Substitutions in an antibody Fv directed at GrpE

The binder covered a surface of GrpE from Ligilactobacillus equi formed by several strands, their adjoining loops and a stretch of helix. All structures and outcomes described here were a model's predictions, not laboratory measurements.

Target sequence: MTDKYYRAEAEMANMTKRMKKEQEQILKYQGQDLIKEILPSLDNLNRALEIEVDDEASVQLKKGVEMVASGVENALKNHHVEKIASLGEKFDPTKHQAVQSVPVEDGQEADTIVQVFQDGYMLKDRVLRPAMVVVAQ

Starting Fv: VH: QVQLVQSGAEVAKPGTSVKLSCKASGYSFTKREFQWVKQRPGQGLEWIGTIDLGKDTTGYAQKFQGKATLTADKSSKTVYMHLSSLASEDSAVYYCARTNAKKMRSAAYWGQGTSVTVSS VL: DIVMTQSHLSMSTSLGDPVSITCKASQDVLFAVAWYQQKPGQSPRRLIYSAFIRDIGVPDRFTGSGAGTDFTFTISSVQAEDLAVYYCQQVNSGTLTFGGGTKLEIK

Backbone model:
Amino acid sequence: MTDKYYRAEAEMANMTKRMKKEQEQILKYQGQDLIKEILPSLDNLNRALEIEVDDEASVQLKKGVEMVASGVENALKNHHVEKIASLGEKFDPTKHQAVQSVPVEDGQEADTIVQVFQDGYMLKDRVLRPAMVVVAQ
Amino acid sequence: QVQLVQSGAEVAKPGTSVKLSCKASGYSFTKREFQWVKQRPGQGLEWIGTIDLGKDTTGYAQKFQGKATLTADKSSKTVYMHLSSLASEDSAVYYCARTNAKKMRSAAYWGQGTSVTVSS
Amino acid sequence: DIVMTQSHLSMSTSLGDPVSITCKASQDVLFAVAWYQQKPGQSPRRLIYSAFIRDIGVPDRFTGSGAGTDFTFTISSVQAEDLAVYYCQQVNSGTLTFGGGTKLEIK
Repeated sequence: MTDKYYRAEAEMANMTKRMKKEQEQILKYQGQDLIKEILPSLDNLNRALEIEVDDEASVQLKKGVEMVASGVENALKNHHVEKIASLGEKFDPTKHQAVQSVPVEDGQEADTIVQVFQDGYMLKDRVLRPAMVVVAQ
Repeated sequence: QVQLVQSGAEVAKPGTSVKLSCKASGYSFTKREFQWVKQRPGQGLEWIGTIDLGKDTTGYAQKFQGKATLTADKSSKTVYMHLSSLASEDSAVYYCARTNAKKMRSAAYWGQGTSVTVSS
Repeated sequence: DIVMTQSHLSMSTSLGDPVSITCKASQDVLFAVAWYQQKPGQSPRRLIYSAFIRDIGVPDRFTGSGAGTDFTFTISSVQAEDLAVYYCQQVNSGTLTFGGGTKLEIK
């Protein structure tokens, strides 16, 4: 009787502790689903910025698109969503995905990221998506 | 947007050669890779070779080794393909195409194609 | 040279139906595959690169998937303007080889 009582109290305390920890994780990563749905639109803004233009009207429009993309990235950063460091970094399979390889050139170290085809993002310490990169070797 | 304007249609006799041109607009000419692609009537796309203007290197499909030679003139933003020893199987539309980013090897921009007809 | 094989020369589908086109590489090419659309009388247009990344302006009904040696290009709901020949191309290190093409026809 006494042993059953103390086991039941311990089980309730453990359940309460688990529930509180789960709630803290939900609050910590709140908004990650919305952020993941926004990222493709940010990708499209960045791809538009890669278009080469030389007429004055198109240059001004491209500057406007750049301001929007920067504004979205700043808003993400204010909510602890940051771009994964990629270009020039050592390849890290927890943060990057190699989608293409190229031979190491003179002066390059192997496993260095030499191009980024799609940016990766972190929410605090969680990888929301990896960067899609080209790796030397 | 980048445009690739290819030279006009060619009619040539067997055993002769032809030099096709592809003039690019935009400001990244020397930082990009170009490829040339053959398409015979009713047939698929066939990769001929690439010229990487960042590295000043070329590469060719084995089938086109010694048949095609790729060169470029950076001052005129023009890429050339020389086809030698023309034969009936060289009758095709030839496309030039360019990448859109460093280390990108697939082509985002395509020329309108140049028709080459080899007839006696 | 790496051989890219598209097993179907043509495929028929109805408007609004999904269609998937496959491409097999003779060796591992990671994700370095692009998909091109060529409409009659036109130059090719890249739709997908790196196996799954859509070019700007490409409708989201076009998707790509796969890695290594097996790749799939999918149109989720075929439209009349999607009548074309579709080509895969491997673009990993080395030569750049095309598949033989798959012609999409609408019943």

Binder residues are marked VH or VL and numbered sequentially along each chain, rather than by an antibody scheme; unmarked residues belong to GrpE.

1. The first candidate combined VH Ala101Arg, where the CDR-H3 alanine had grazed Gln115, with VL Phe31Met, where the CDR-L1 phenylalanine had rested against Gln97 and Val99. After these substitutions, the binder was predicted to bind more tightly, and this became the working design. The arginine formed a salt bridge with Glu50 and hydrogen-bonded to the backbone of Val116 and Phe117. Since the methionine merely preserved existing contacts, the arginine seemed the likelier cause.

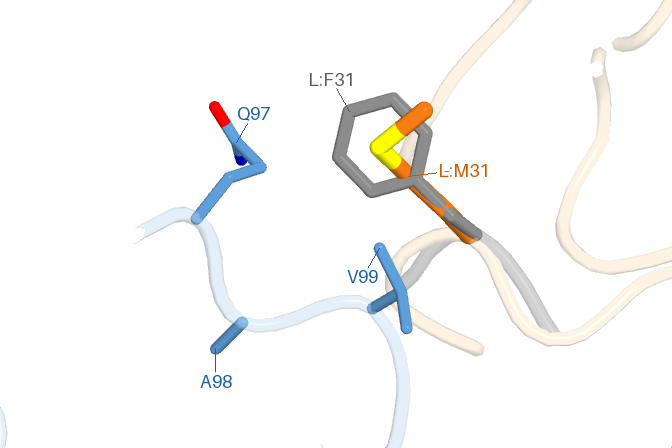
VL Phe31Met beside Gln97, Ala98 and Val99, with the old side chain gray, the new one orange and target residues blue. The close-ups each come from a single predicted structure, whose polar contacts are dashed; the text goes by what most predictions agree on, which may be fewer bonds.

2. VH Lys103Tyr replaced a lysine that paired with Glu105 and touched Val114 and Gln115. It came with VL Leu30Ile, along Val99 to Ser101, and VL Asn92Gln, at the Ser101 backbone. The prediction was enhanced binding, and all three were carried forward. The tyrosine gave up the salt bridge but reached Val102 and hydrogen-bonded to Gln108. The isoleucine kept the leucine's contacts, while the glutamine added a bond to the Ser101 side chain. Either gain may have contributed.

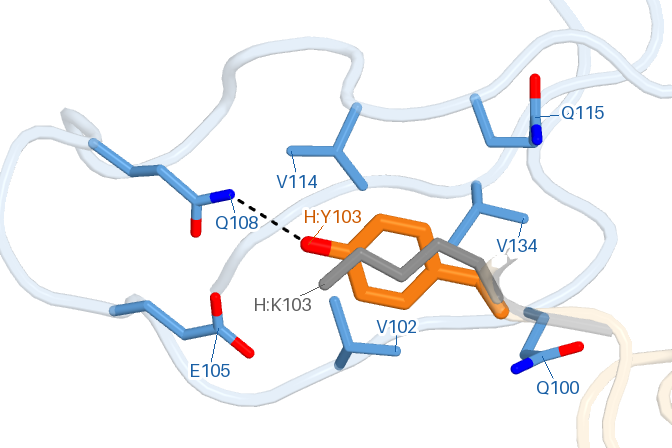
VH Lys103Tyr near Val102, Glu105, Gln108, Val114 and Gln115.

3. VH Tyr103Lys removed the ring from Val102, Val114 and Gln115, while VL Ile30Val and VL Ser50Tyr altered residues touching Val99. These substitutions appeared to leave predicted affinity far lower. The lysine retained only Gln115, the valine lost Ser101, and the VH amino terminus released Glu52. The new tyrosine reached Gln100 and Phe117, but its bulk may have shifted the binder.

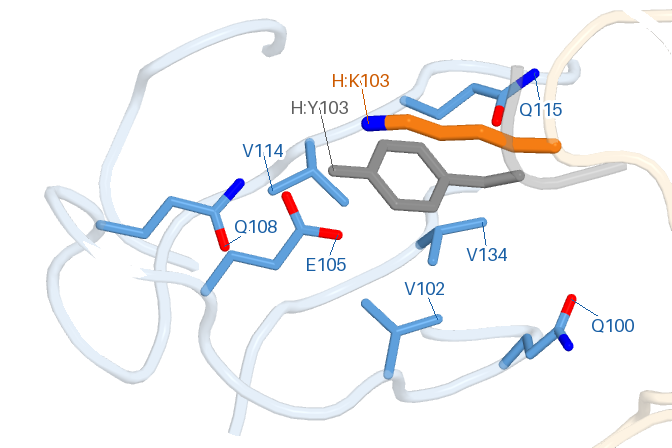
VH Tyr103Lys near Val102, Glu105, Gln108, Val114 and Gln115.

4. VH Tyr27Leu, VL Met31Val and VL Ile56Ser changed residues lying against Glu52, Val99 and Ala48, respectively. With them, the binder was expected to bind much more loosely. The leucine scarcely reached Glu52, the serine touched Arg47 instead of Ala48, and VL positions 31 and 32 lost their backbone hydrogen bonds to Val99. Disruption of that pairing was one plausible cause.

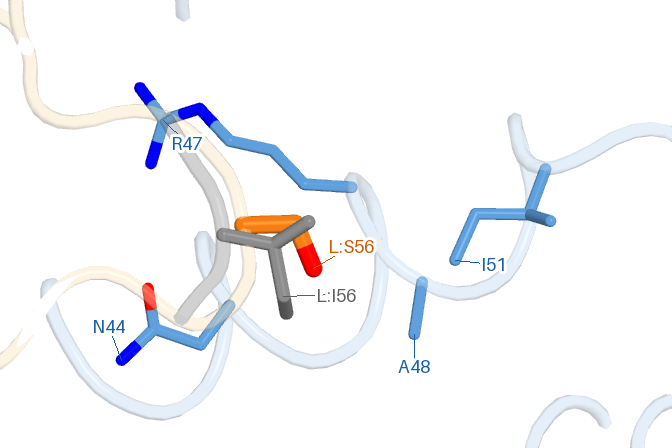
VL Ile56Ser near Asn44, Arg47, Ala48 and Ile51.

5. VH Tyr103Phe removed the hydroxyl from the residue bonded to Gln108. Alongside it came VL Ile30Ser, at Val99 to Ser101, and VL Arg54Ile, whose backbone had bonded to Arg47. The computed verdict was reduced binding. The phenylalanine kept the ring's packing, but the bonds to Gln108 and Arg47 disappeared. The serine made little contact and VL Met31 lost its bond to Val99, suggesting that CDR-L1 had loosened.

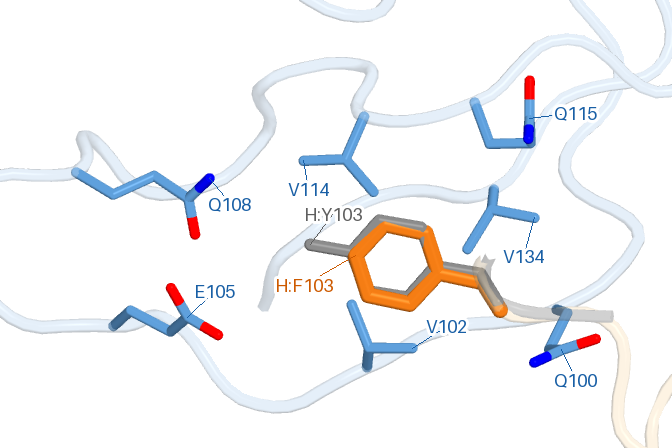
VH Tyr103Phe near Val102, Gln108, Val114 and Gln115.

6. VH Met104Trp replaced the methionine on Phe117, and VL Ala32Phe an alanine backbone-bonded to Val99 and touching Gln100. VL Tyr49Trp altered a framework residue that brushed Arg47 and Phe117. It seemed that these left modelled affinity far lower. No reliable complex emerged, so crowding by the larger rings could only be conjectured.

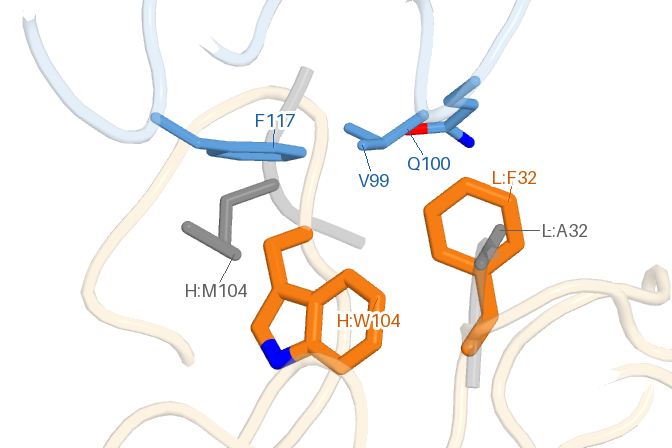
VL Ala32Phe and VH Met104Trp with Val99, Gln100 and Phe117.

7. VH Arg101Ser removed the partner of Glu50, Gln115 and Val116, and VH Tyr103Lys the ring beside Val102 and Val114. After both substitutions, the binder was predicted to hold much more weakly. The serine made no stable contact, the lysine touched only Gln115, and several hydrogen bonds to Glu52 vanished. Weakening CDR-H3 at two points probably unsettled the wider interface.

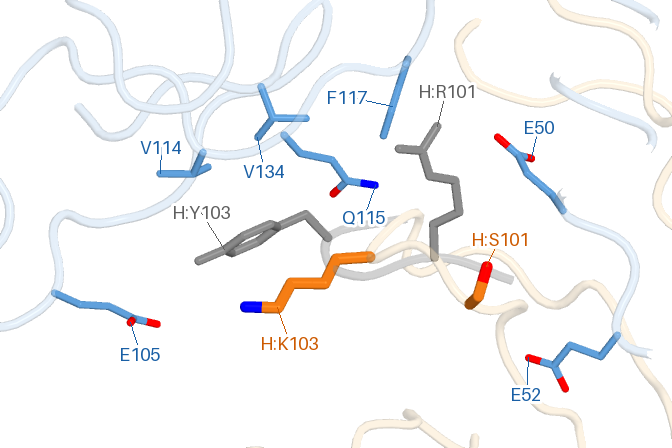
VH Tyr103Lys and VH Arg101Ser near Glu50, Val114, Gln115 and Phe117.

8. VH Arg98Ile replaced an arginine salt-bridged to Glu52, VH Arg105His one that grazed Gln100, and VL Ile30Arg the isoleucine along Val99 to Ser101. The prediction was sharply reduced binding. The new arginine hydrogen-bonded to Ser101 and the histidine remained peripheral, but VH Ile98 had no lasting contact. Although VH Arg32 paired with Glu52, the VH amino terminus let go, so a weaker grip on this glutamate may have been responsible.

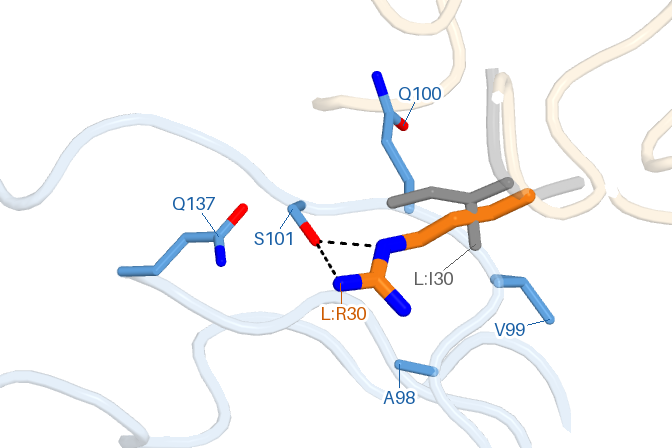
VL Ile30Arg beside Ala98, Val99, Gln100 and Ser101.

9. VH Met104Tyr, at Phe117, was paired with VL Ala32Phe, at Val99 and Gln100. The pair appeared to leave predicted affinity far lower, again without a dependable binding arrangement. VL Phe32 was shared with candidate 6, but so was an aromatic residue at VH 104, and either could have overfilled the interface.

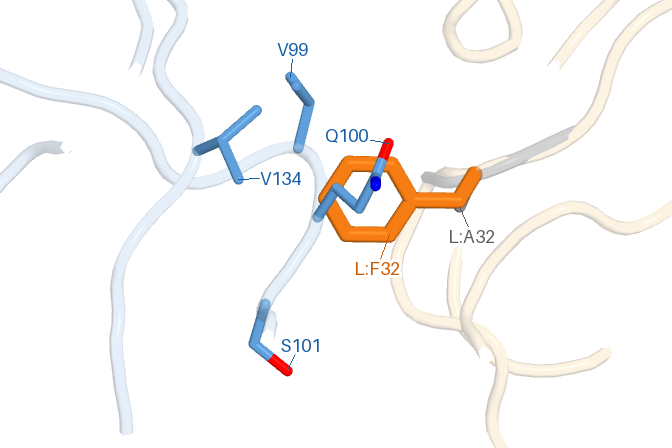
VL Ala32Phe, laid onto the earlier design's pose, near Val99, Gln100, Ser101 and Val134.

10. VH Arg101Glu reversed the charge facing Glu50, and VL Met31Phe restored the original residue against Val99. Thus altered, the binder was expected to bind far more loosely. The phenylalanine kept the methionine's contacts, whereas the glutamate lost the arginine's bonds and sat close to Glu50. Repulsion between like charges was the likely explanation.

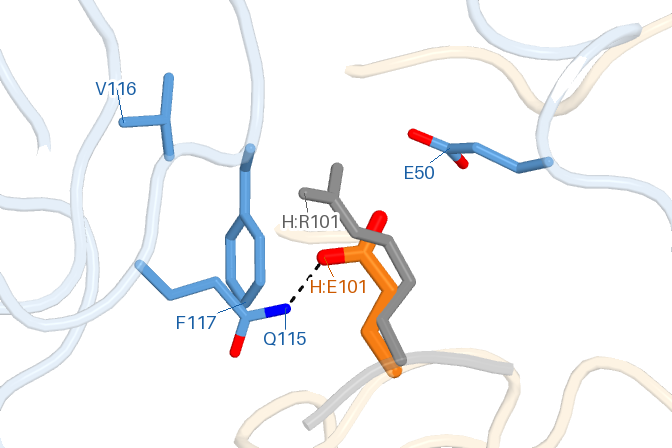
VH Arg101Glu near Glu50, Gln115, Val116 and Phe117.

11. VH Tyr103Asp replaced the ring contacting Val102, Gln108, Val114 and Gln115, and VL Ser50Pro the serine on Val99. The computed verdict was little change in binding, and the working design stood. The aspartate only brushed Phe117 and hydrogen bonds to Glu52 were lost, but the proline touched Val99 and Phe117, while VH Lys102 and VH Arg32 formed salt bridges with Glu50 and Glu52. These gains may have offset the losses.

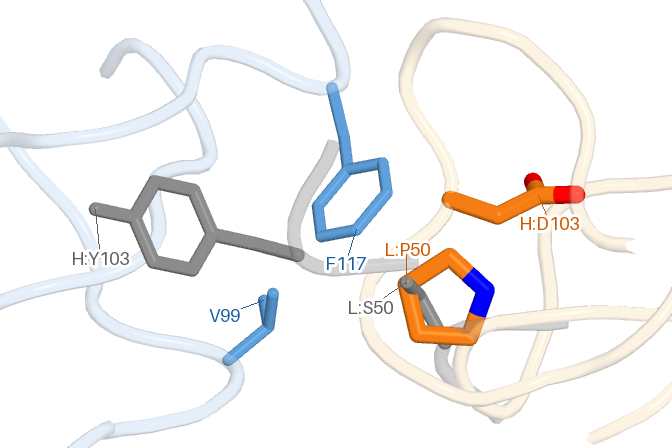
VH Tyr103Asp and VL Ser50Pro with Val99 and Phe117, the old binder laid onto the new pose.

12. VH Lys55Tyr replaced the CDR-H2 lysine paired with Glu105, and VH Lys102Asn a lysine whose backbone bonded to Gln115. These seemed to leave modelled affinity lower. The tyrosine hydrogen-bonded to Glu105 and the asparagine kept the backbone bond, but VH Arg101 released Gln115. Losing positive charge near an acidic surface may have mattered.

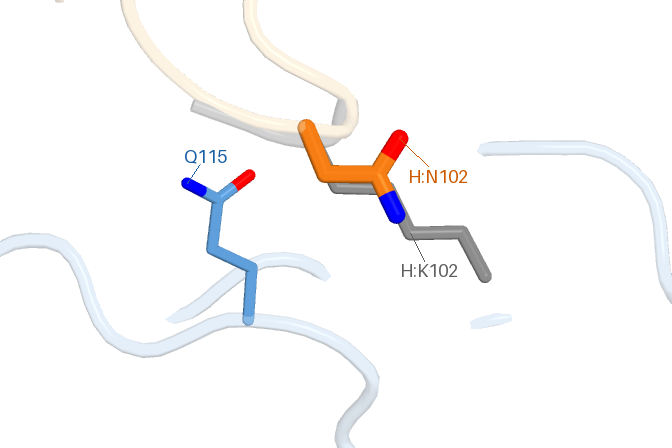
VH Lys102Asn beside Gln115.

13. VH Tyr27Trp, at Glu52, was combined with VL Ile30Ser, at Val99 to Ser101, and VL Arg54Gln, at Arg47. After these substitutions, the binder was predicted to bind much less tightly. The glutamine preserved the bond to Arg47, whereas the tryptophan touched Glu52 without the backbone bond. As in candidate 5, the serine made scant contact and neighbouring bonds to Val99 and Ser101 were lost, suggesting that a larger side chain had steadied CDR-L1.

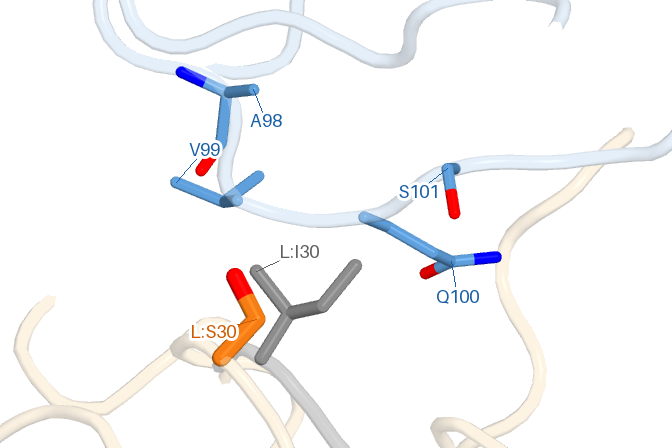
VL Ile30Ser beside Ala98, Val99, Gln100 and Ser101.

14. VH Arg101Gln neutralised the salt-bridge partner of Glu50, and VL Ser50Thr slightly enlarged the residue on Val99. The prediction was essentially unchanged binding, and neither was retained. The threonine stayed on Val99, and the glutamine lay against Glu50 and hydrogen-bonded to it. A long hydrogen-bond donor apparently sufficed there, even without charge.

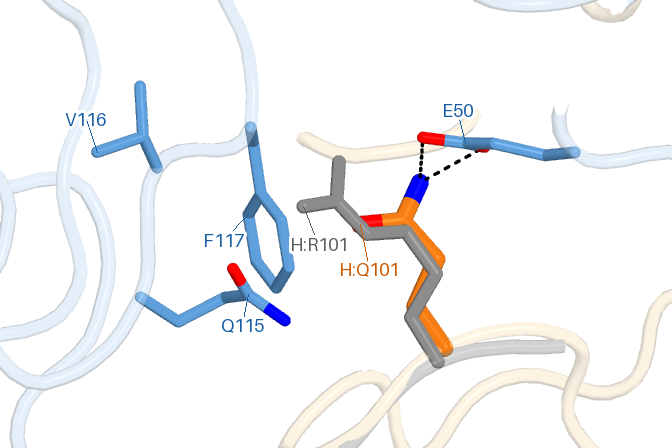
VH Arg101Gln near Glu50, Gln115, Val116 and Phe117.

The best design overall was candidate 2, carrying VH Ala101Arg and Lys103Tyr with VL Leu30Ile, Phe31Met and Asn92Gln. Its interface was modelled with confidence, and its predicted binding far exceeded that of the starting Fv.

Final Fv: VH: QVQLVQSGAEVAKPGTSVKLSCKASGYSFTKREFQWVKQRPGQGLEWIGTIDLGKDTTGYAQKFQGKATLTADKSSKTVYMHLSSLASEDSAVYYCARTNRKYMRSAAYWGQGTSVTVSS VL: DIVMTQSHLSMSTSLGDPVSITCKASQDVIMAVAWYQQKPGQSPRRLIYSAFIRDIGVPDRFTGSGAGTDFTFTISSVQAEDLAVYYCQQVQSGTLTFGGGTKLEIK

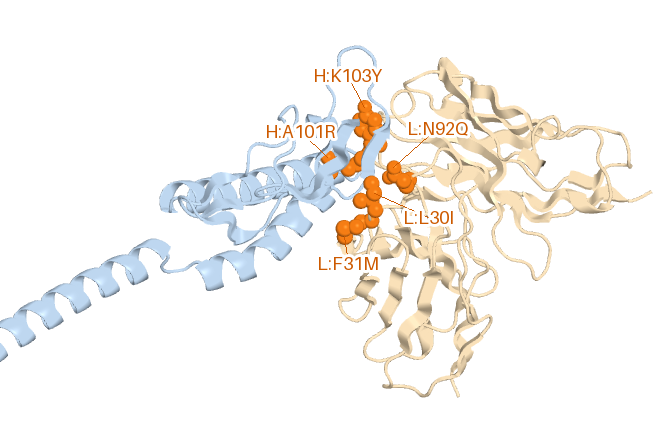
The final complex, with GrpE pale blue, the binder pale orange and side chains differing from the start as orange spheres.

Although grouped substitutions left individual effects uncertain, the predictions favored a binder that complemented GrpE's glutamates: arginine or glutamine at VH 101 for Glu50, VH Arg98 and Tyr27 for Glu52, and VH Lys55 for Glu105. Along Val99 to Ser101, they favored a sizeable aliphatic residue at VL 30, intact backbone pairing through VL Met31 and Ala32, and a hydrogen-bonding glutamine at VL 92. Tyrosine at VH 103 suited the patch around Val102 and Val114, though aspartate was tolerated alongside VL Pro50. The changes to avoid were an acidic or very short residue facing Glu50, serine at VL 30, and aromatic bulk introduced together at VL 32 and VH 104.